A phenylalanine flanked by two asparagines, where a loop runs into a helix, marks this site on a DUF4258 domain-containing protein from Moraxella. The binder is an antibody Fv, with its heavy chain (HC) and light chain (LC) each numbered sequentially.

Target: MHKTTHLHKRMNDRGIDNSMILFTLDFGDIEGDKYVINHKAAQRQVKTLKKEVRKFEQLHKKFKNFNVVNLVNKKLEGLQKDYSVAKRICDKKGVVVVCIGDAIITTYNKSSYLSY

Starting design: VH: QVQLQQSGAELMNPGASVKISCKSTGYTFDGLVMEWVKQRPGHGLEWMGEILVHYDLINHNEKFKGKAIFTADASSNTAYMELSSLTSEDSAVYYCARTDGYESGHIEYWGQGTLVTVSA VL: DVLMTQTPLSLPVSLGDQASISCRSSQTLVRSNGETFLEWYLQKPGQSPKLLIYKVSNRASGVPDRVSGSGSGTDFTLKISRVEAEDLGVYYCFQSLHLPKTFGGGTKLEIK

Predicted complex (target, then binder):
Amino acid sequence: MHKTTHLHKRMNDRGIDNSMILFTLDFGDIEGDKYVINHKAAQRQVKTLKKEVRKFEQLHKKFKNFNVVNLVNKKLEGLQKDYSVAKRICDKKGVVVVCIGDAIITTYNKSSYLSY
Amino acid sequence: QVQLQQSGAELMNPGASVKISCKSTGYTFDGLVMEWVKQRPGHGLEWMGEILVHYDLINHNEKFKGKAIFTADASSNTAYMELSSLTSEDSAVYYCARTDGYESGHIEYWGQGTLVTVSA
Amino acid sequence: DVLMTQTPLSLPVSLGDQASISCRSSQTLVRSNGETFLEWYLQKPGQSPKLLIYKVSNRASGVPDRVSGSGSGTDFTLKISRVEAEDLGVYYCFQSLHLPKTFGGGTKLEIK
């Protein structure tokens, strides 16, 4: 994905980091030239990921003294990262990423959008 | 008595794919790890990877990443390995083998092996 | 990858002889808790491999006392005190600590 100088300014102004953009591109609904995670979708992602993190934390405890824990750790670390990102998207009431082709043109959060 | 039952021998054309099954019978537990081992004549035994069957967690030997895909059906205690884009170098006996993930060191039980022959 | 070097590659014996097989690893096989993840397998002609020894020196169920393992760190030995016909085949050492898990090249125990 290519980013413009304008995009870097919008990201900084809105408190949207690269991981939030990537998460929105992976899990967002496609609406024309936009990838959208609205507030309700963000809340569902947080709930689902919290459940998955809890599951794999228990598995980690179960296997912590055995070599197989490396398999669990890899999965758990990925889930923890996704959970953290989903929470930040939820705090913004959602995120929209606007694309043309493979170029990211702009992004905004739903809390800024809805405040109008 | 624990036994590992593998699917039968396969004669394959180059470029095809094959899926080998391995069913564990006897006692079951959530720490069941299925190992996959390749044996070519003259090359000995080679570890391909493993799957923690009840949780679908996989370690690959990086050499076989993209060649071999590991899956499992926890309800039947069956592991699968799919080999893709077959070449003559894939002609071998393939073993499944079982370890206890709580011990995760030694292979307790071996399947009978599945001969895959890829025609020239 | 951890290289497992077995010597000899072929070991011709007479029945009743003592046999000794060496395995050397390119890295320590000792985990931080002090356990050593080195195993020995025997593959008889036309058969699947079978576990003989785990954690250097522990015999698997059904393995006779005449088969023993020893060693530490990176140097390991399998000994058979009185070779019988059922001991013939290819012996592999195996390390299960480091990924990828790796086998030695094998040692064929055969009659002179």
């Amino acid at each position: 994905m290519h980013k413009t100088t304008h995009l870097h300014k919008r990201m900084n102004d809105r408190g949207i980091d690269n991981s939030m953009i990537l998460f929105t591109l992976d899990f967002g609904d496609i609406e024309g030239d936009k990838y959208v995670i609205n507030h309700k979708a963000a809340q569902r992602q947080v709930k689902t990921l919290k459940k998955e993190v809890r599951k794999f934390e228990q598995l980690h405890k179960k296997f912590k003294n055995f070599n197989v824990v490396n398999l669990v750790n890899k999965k758990l670390e990925g889930l923890q990262k996704d959970y953290s990102v989903a929470k930040r998207i939820c705090d913004k009431k959602g995120v929209v990423v606007v694309c043309i082709g493979d170029a990211i043109i702009t992004t905004y959060n739903k809390s800024s959008y809805l405040s109008y | 008595q624990v036994q590992l039952q593998q699917s039968g021998a396969e004669l394959m054309n180059p470029g095809a794919s094959v899926k080998i099954s391995c069913k564990s019978t006897g006692y079951t537990f959530d720490g069941l790890v299925m190992e996959w081992v390749k044996q070519r004549p003259g090359h000995g035994l080679e570890w391909m990877g493993e799957i923690l069957v009840h949780y679908d967690l996989i370690n690959h030997n990086e050499k076989f990443k993209g060649k071999a895909i590991f899956t499992a059906d926890a309800s039947s205690n069956t592991a699968y390995m799919e080999l893709s884009s077959l070449t003559s170098e894939d002609s071998a006996v393939y073993y499944c083998a079982r370890t206890d993930g709580y011990e995760s060191g030694h292979i307790e039980y071996w399947g009978q092996g599945t001969l895959v022959t890829v025609s020239a | 990858d951890v290289l497992m070097t077995q010597t000899p590659l072929s070991l011709p014996v007479s029945l009743g002889d003592q046999a000794s097989i060496s395995c050397r690893s390119s890295q320590t096989l000792v985990r931080s808790n002090g356990e050593t993840f080195l195993e020995w397998y025997l593959q008889k002609p036309g058969q699947s491999p079978k576990l003989l020894i785990y954690k250097v020196s522990n015999r698997a169920s059904g393995v006779p006392d005449r088969v023993s393992g020893s060693g530490s760190g990176t140097d390991f030995t399998l000994k058979i005190s009185r070779v019988e016909a059922e001991d013939l085949g290819v012996y592999y050492c195996f390390q299960s600590l480091h990924l990828p898990k790796t086998f030695g090249g094998g040692t064929k125990l055969e009659i002179k």

All structures and outcomes here come from computation, and no affinity has been measured. Initially, HC CDR-H2 lies against the target's helical residues, HC Y102 rests on target K62, F63 and F66, and the LC hydrogen-bonds to target N67. Each trial is compared with the working design, the best so far.

Q: Suppose HC E50D+L52F+Y55I is introduced. What happens to predicted binding?

A: It falls sharply, and no reliable pose emerges. In CDR-H2, HC L52 sat against target V68, while HC Y55 covered target L59 and F63 and hydrogen-bonded to K62. Isoleucine cannot make that bond and phenylalanine may crowd V68, but no substitution can be singled out.

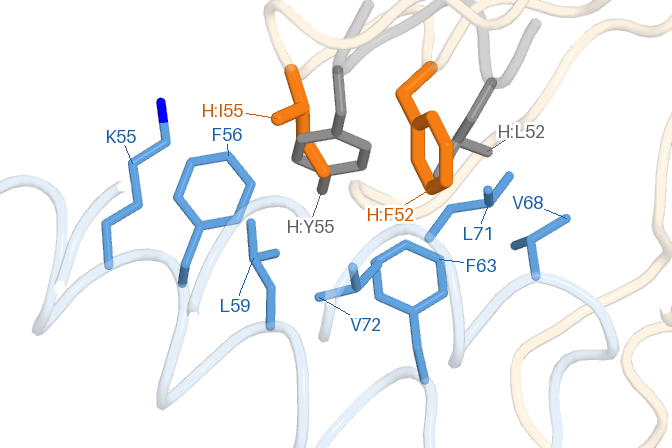
HC L52F and Y55I near target L59, F63 and V68, with old side chains gray, new ones orange and target residues blue. These views use one predicted model apiece and draw its polar contacts as dashes; the text counts only contacts that most of the models share.

Q: If HC E103N were made, would predicted binding suffer?

A: No, it would improve. The CDR-H3 glutamate only grazed target F66. With asparagine the pose shifts: the HC N103 backbone hydrogen-bonds to that of target N65, and HC G101 pairs likewise with K64 and N65. LC L97 settles on target F66 as HC Y102 leaves it, and LC R31 loses its bond to N67. The shorter, neutral side chain may let the two loops meet. This becomes the working design.

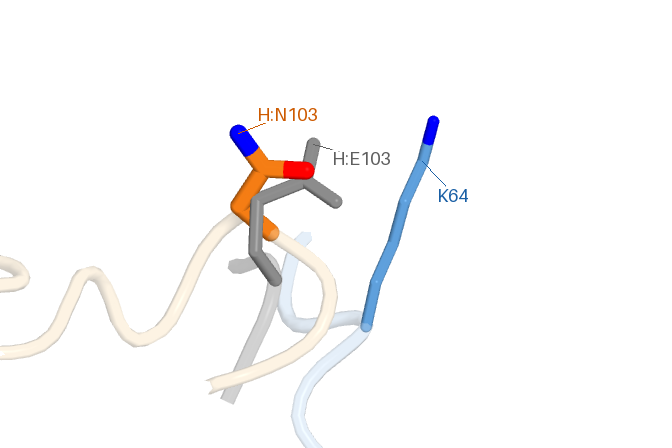
HC E103N near target K64, with the old binder laid onto the new pose.

Q: Does HC G31S make the modelled association less stable?

A: Yes, it does. In CDR-H1, serine presses on target F63, which glycine only brushed. But the pose moves, HC L52 comes off F63, and HC G101 loses both backbone bonds. Even a small side chain here seems to displace more useful contacts.

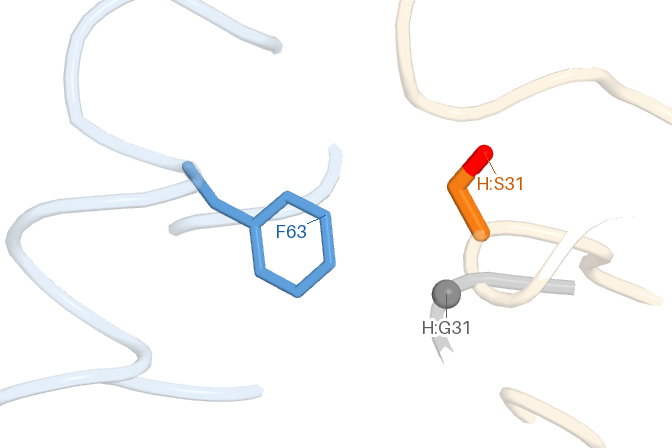
HC G31S beside target F63.

Q: What happens to predicted binding with HC I58W?

A: It decreases. This CDR-H2 isoleucine skimmed target L71, and tryptophan merely skims L71 and K74. The LC gains contacts with target N65 and N70, but HC G101 and N103 lose their backbone bonds. The added bulk apparently buys little packing.

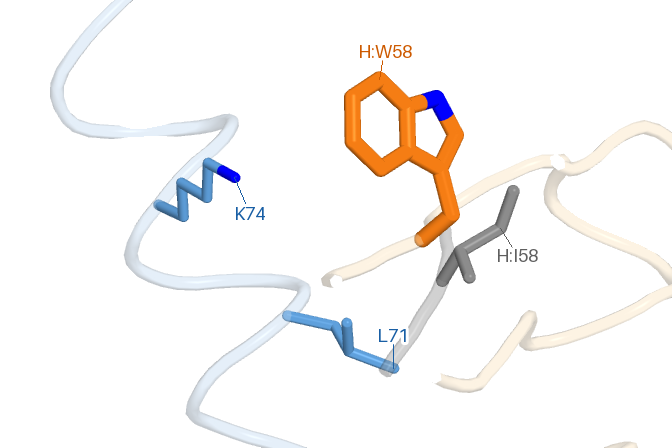
HC I58W beside target L71 and K74.

Q: Would LC L99F hurt predicted binding?

A: Yes, it would. A faint CDR-L3 contact with target N67 becomes an equally faint one with N70. HC Y55 regains its bond to target K62, but HC Y102 leaves K62 and HC G101 loses its backbone pairing. The ring may fit poorly beside these polar residues.

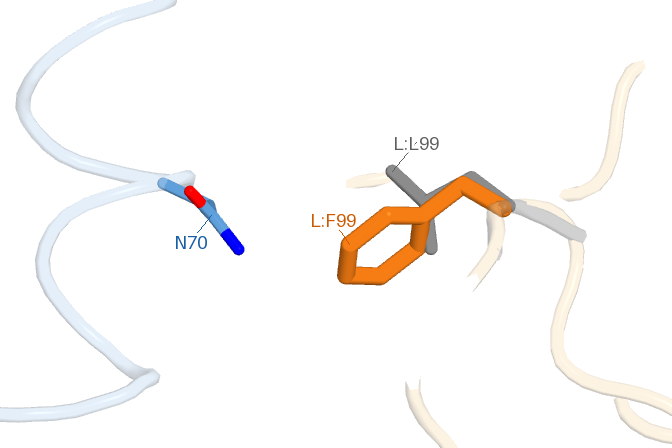
LC L99F near target N70, with the old binder laid onto the new pose.

Q: Does HC D30E+H54Y+H106N destabilize the modelled complex?

A: Yes, stability drops. HC D30 only grazed target L59, whereas E30 forms a salt bridge with K62 and leans on F63. Neither of the other positions holds a steady contact, before or after. The bridge seems not to offset the loss of HC G101's backbone bonds and HC L52's contact with target F63.

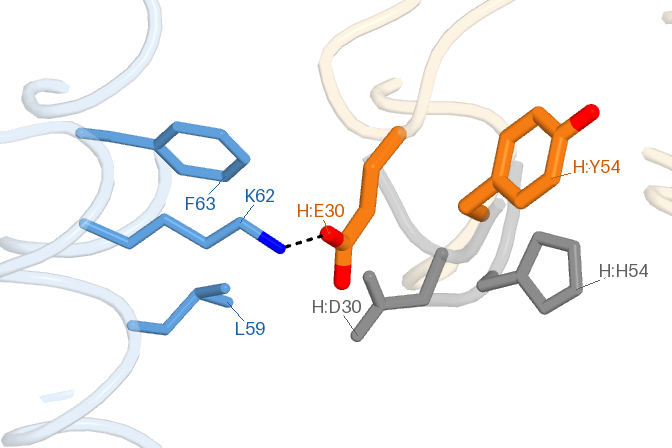
HC D30E and H54Y with target L59, K62 and F63.

Q: Suppose HC Y102R is introduced. How does predicted binding respond?

A: It weakens. The CDR-H3 tyrosine lay on target K62 and F63, while arginine lies on F66 instead, and HC G101's backbone bonds disappear. A ring probably suits F63 and the lysine's hydrocarbon stem better than another positive charge does.

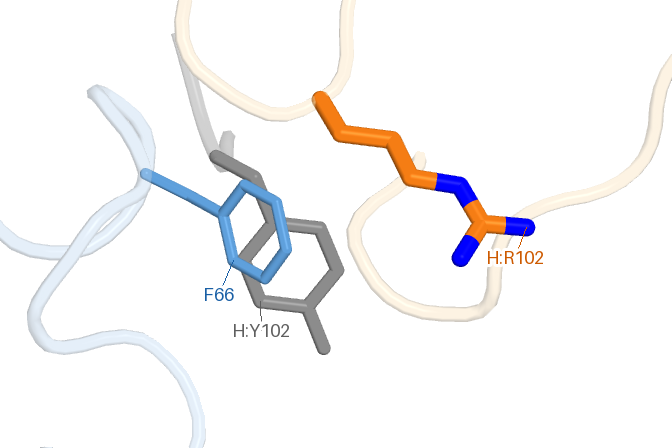
HC Y102R near target F66, with the old binder laid onto the new pose.

Q: If HC G101T+Y102F and LC L97H were made together, would predicted binding suffer?

A: Yes, it would. HC T101 just brushes target F66, without glycine's bonds to K64 and N65, and HC F102 keeps K62 but not F63. LC H97 trades packing on target F66 for a hydrogen bond to N67 involving backbone. Threonine may restrict a bend that glycine allows, though its effect is not isolated.

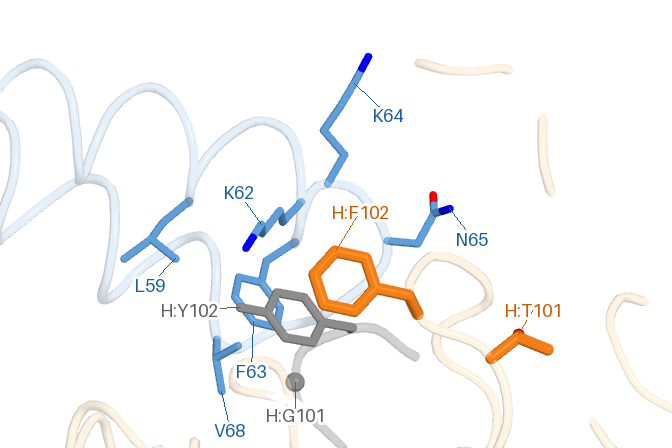
HC G101T and Y102F with target K62, F63, K64 and N65.

Q: Is the modelled association less stable with HC L57V+I58F+N103F?

A: Yes, much less. HC V57 retains target L71 and K75 but swaps V72 for F56, and HC F58 still only grazes L71. HC F103 rests on target F66 in place of the bond to N65, and HC G101's bonds go too. Hydrophobic contact looks like a poor replacement for that pairing.

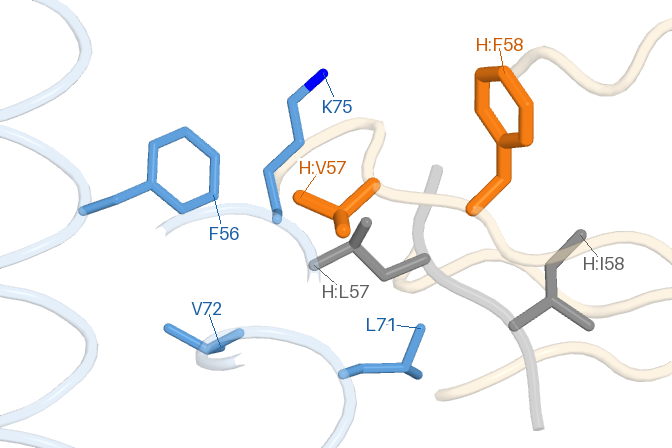
HC L57V and I58F with target F56, L71, V72 and K75.

Q: What does HC L57K+I58V+N59I do to predicted binding?

A: It drops steeply, leaving no dependable pose. HC L57 nestled against target L71, V72 and K75, with HC N59 also on L71 and HC I58 at its edge. Lysine plausibly clashes with a greasy patch bordered by target lysines, although the other substitutions may contribute.

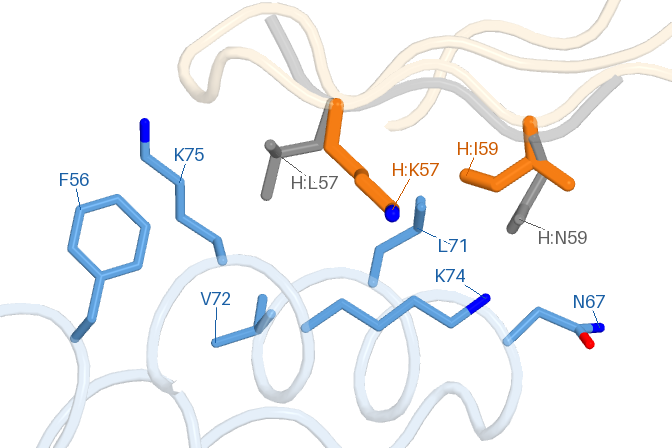
HC L57K and N59I near target L71, V72 and K75, with the variant laid onto the earlier design's pose.

Q: Would predicted binding suffer from HC G31L+Y102H together with LC R31I?

A: Yes, severely, and the pose becomes uncertain. HC G31 and Y102 bordered target F63, and LC R31, in CDR-L1, lay on F66. Since serine was already unfavorable at HC position 31, leucine may crowd it further, while the other substitutions could weaken packing on both rings.

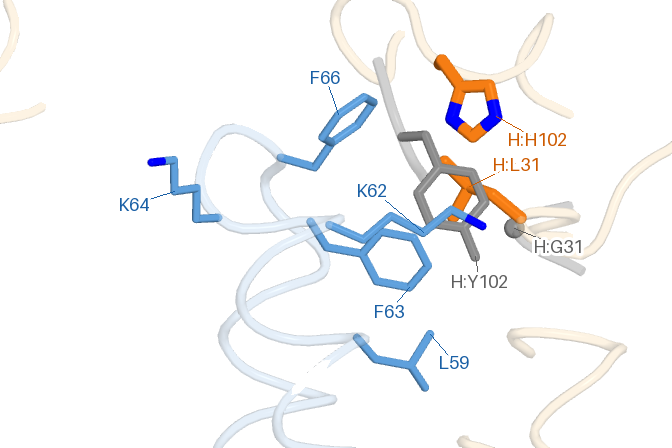
HC G31L and Y102H with target K62, F63 and F66.

Q: Does HC E50D with LC L97D+L99I make the modelled association less stable?

A: Yes, far less, with no trustworthy pose. HC E50 and LC L99 had only light contact with target N67, but LC L97 sat on F66. Placing a carboxylate against that ring is a likely cost, though untested alone.

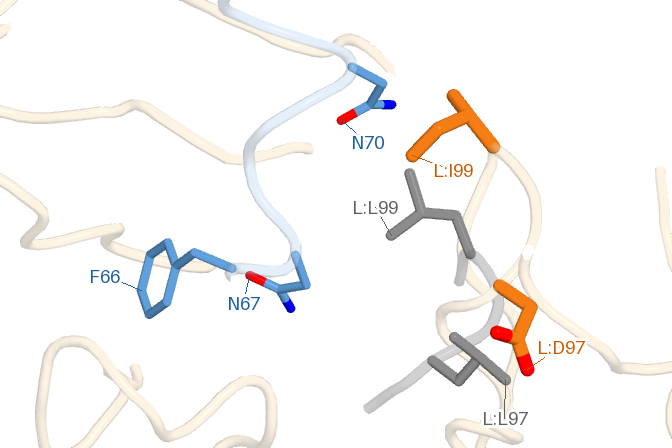
LC L97D and L99I with target F66, N67 and N70.

Q: Suppose HC L52W is introduced. What happens to predicted binding?

A: It decreases greatly, and no convincing pose is found. Leucine fitted against target F63 and V68, where tryptophan is probably too large. The earlier trial containing phenylalanine here fits that reading.

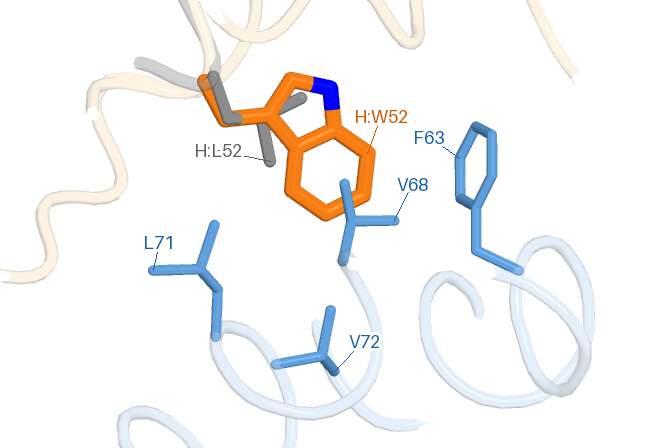
HC L52W with target F63, V68, L71 and V72.

Q: If HC F29S+D30E+T99S were made, would predicted binding suffer?

A: No, it would improve, and these substitutions are kept. In CDR-H1, HC position 29 still has no lasting target contact and position 30 still grazes target L59. In CDR-H3, HC position 99 still brushes target N65. The contacts do not explain the gain, and HC D30E also appeared in a losing combination.

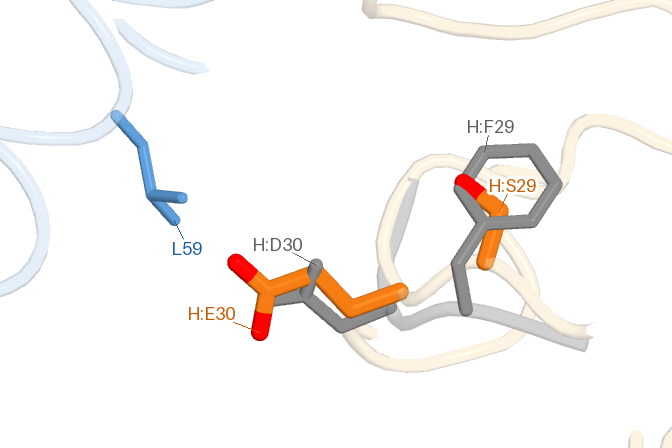
HC F29S and D30E near target L59.

The best design overall carries HC F29S+D30E+T99S+E103N. It is predicted to bind far better than the start, with moderate confidence in its interface.

Final design: VH: QVQLQQSGAELMNPGASVKISCKSTGYTSEGLVMEWVKQRPGHGLEWMGEILVHYDLINHNEKFKGKAIFTADASSNTAYMELSSLTSEDSAVYYCARSDGYNSGHIEYWGQGTLVTVSA VL: DVLMTQTPLSLPVSLGDQASISCRSSQTLVRSNGETFLEWYLQKPGQSPKLLIYKVSNRASGVPDRVSGSGSGTDFTLKISRVEAEDLGVYYCFQSLHLPKTFGGGTKLEIK

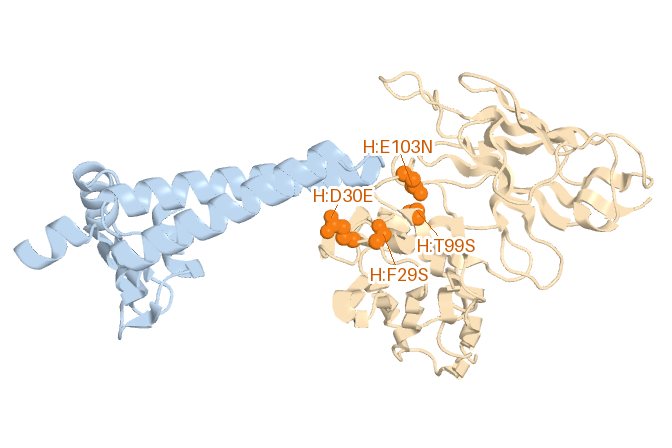
The final complex, with the target pale blue, the binder pale orange and side chains that differ from the start as orange spheres.

Above all, the predictions favor backbone pairing between CDR-H3 and target K64 and N65, with glycine at HC 101 and a short, neutral asparagine at HC 103. Every losing variant that still had a clear pose lacked the HC G101 bonds.

Around that pairing, they favor an aromatic HC Y102 on target K62 and F63, and HC Y55 on F56 and L59. Leucines suit the hydrophobic patches: HC L52 on target V68, HC L57 on L71, V72 and K75, and LC L97 on F66, alongside LC R31. Polar HC N59 and LC S96 hydrogen-bond to target N67.

They disfavor added bulk at HC 31, 52 and 58 or LC 99, and arginine at HC 102. Charges at HC 57 or LC 97 also look risky, though they were tried only in combinations.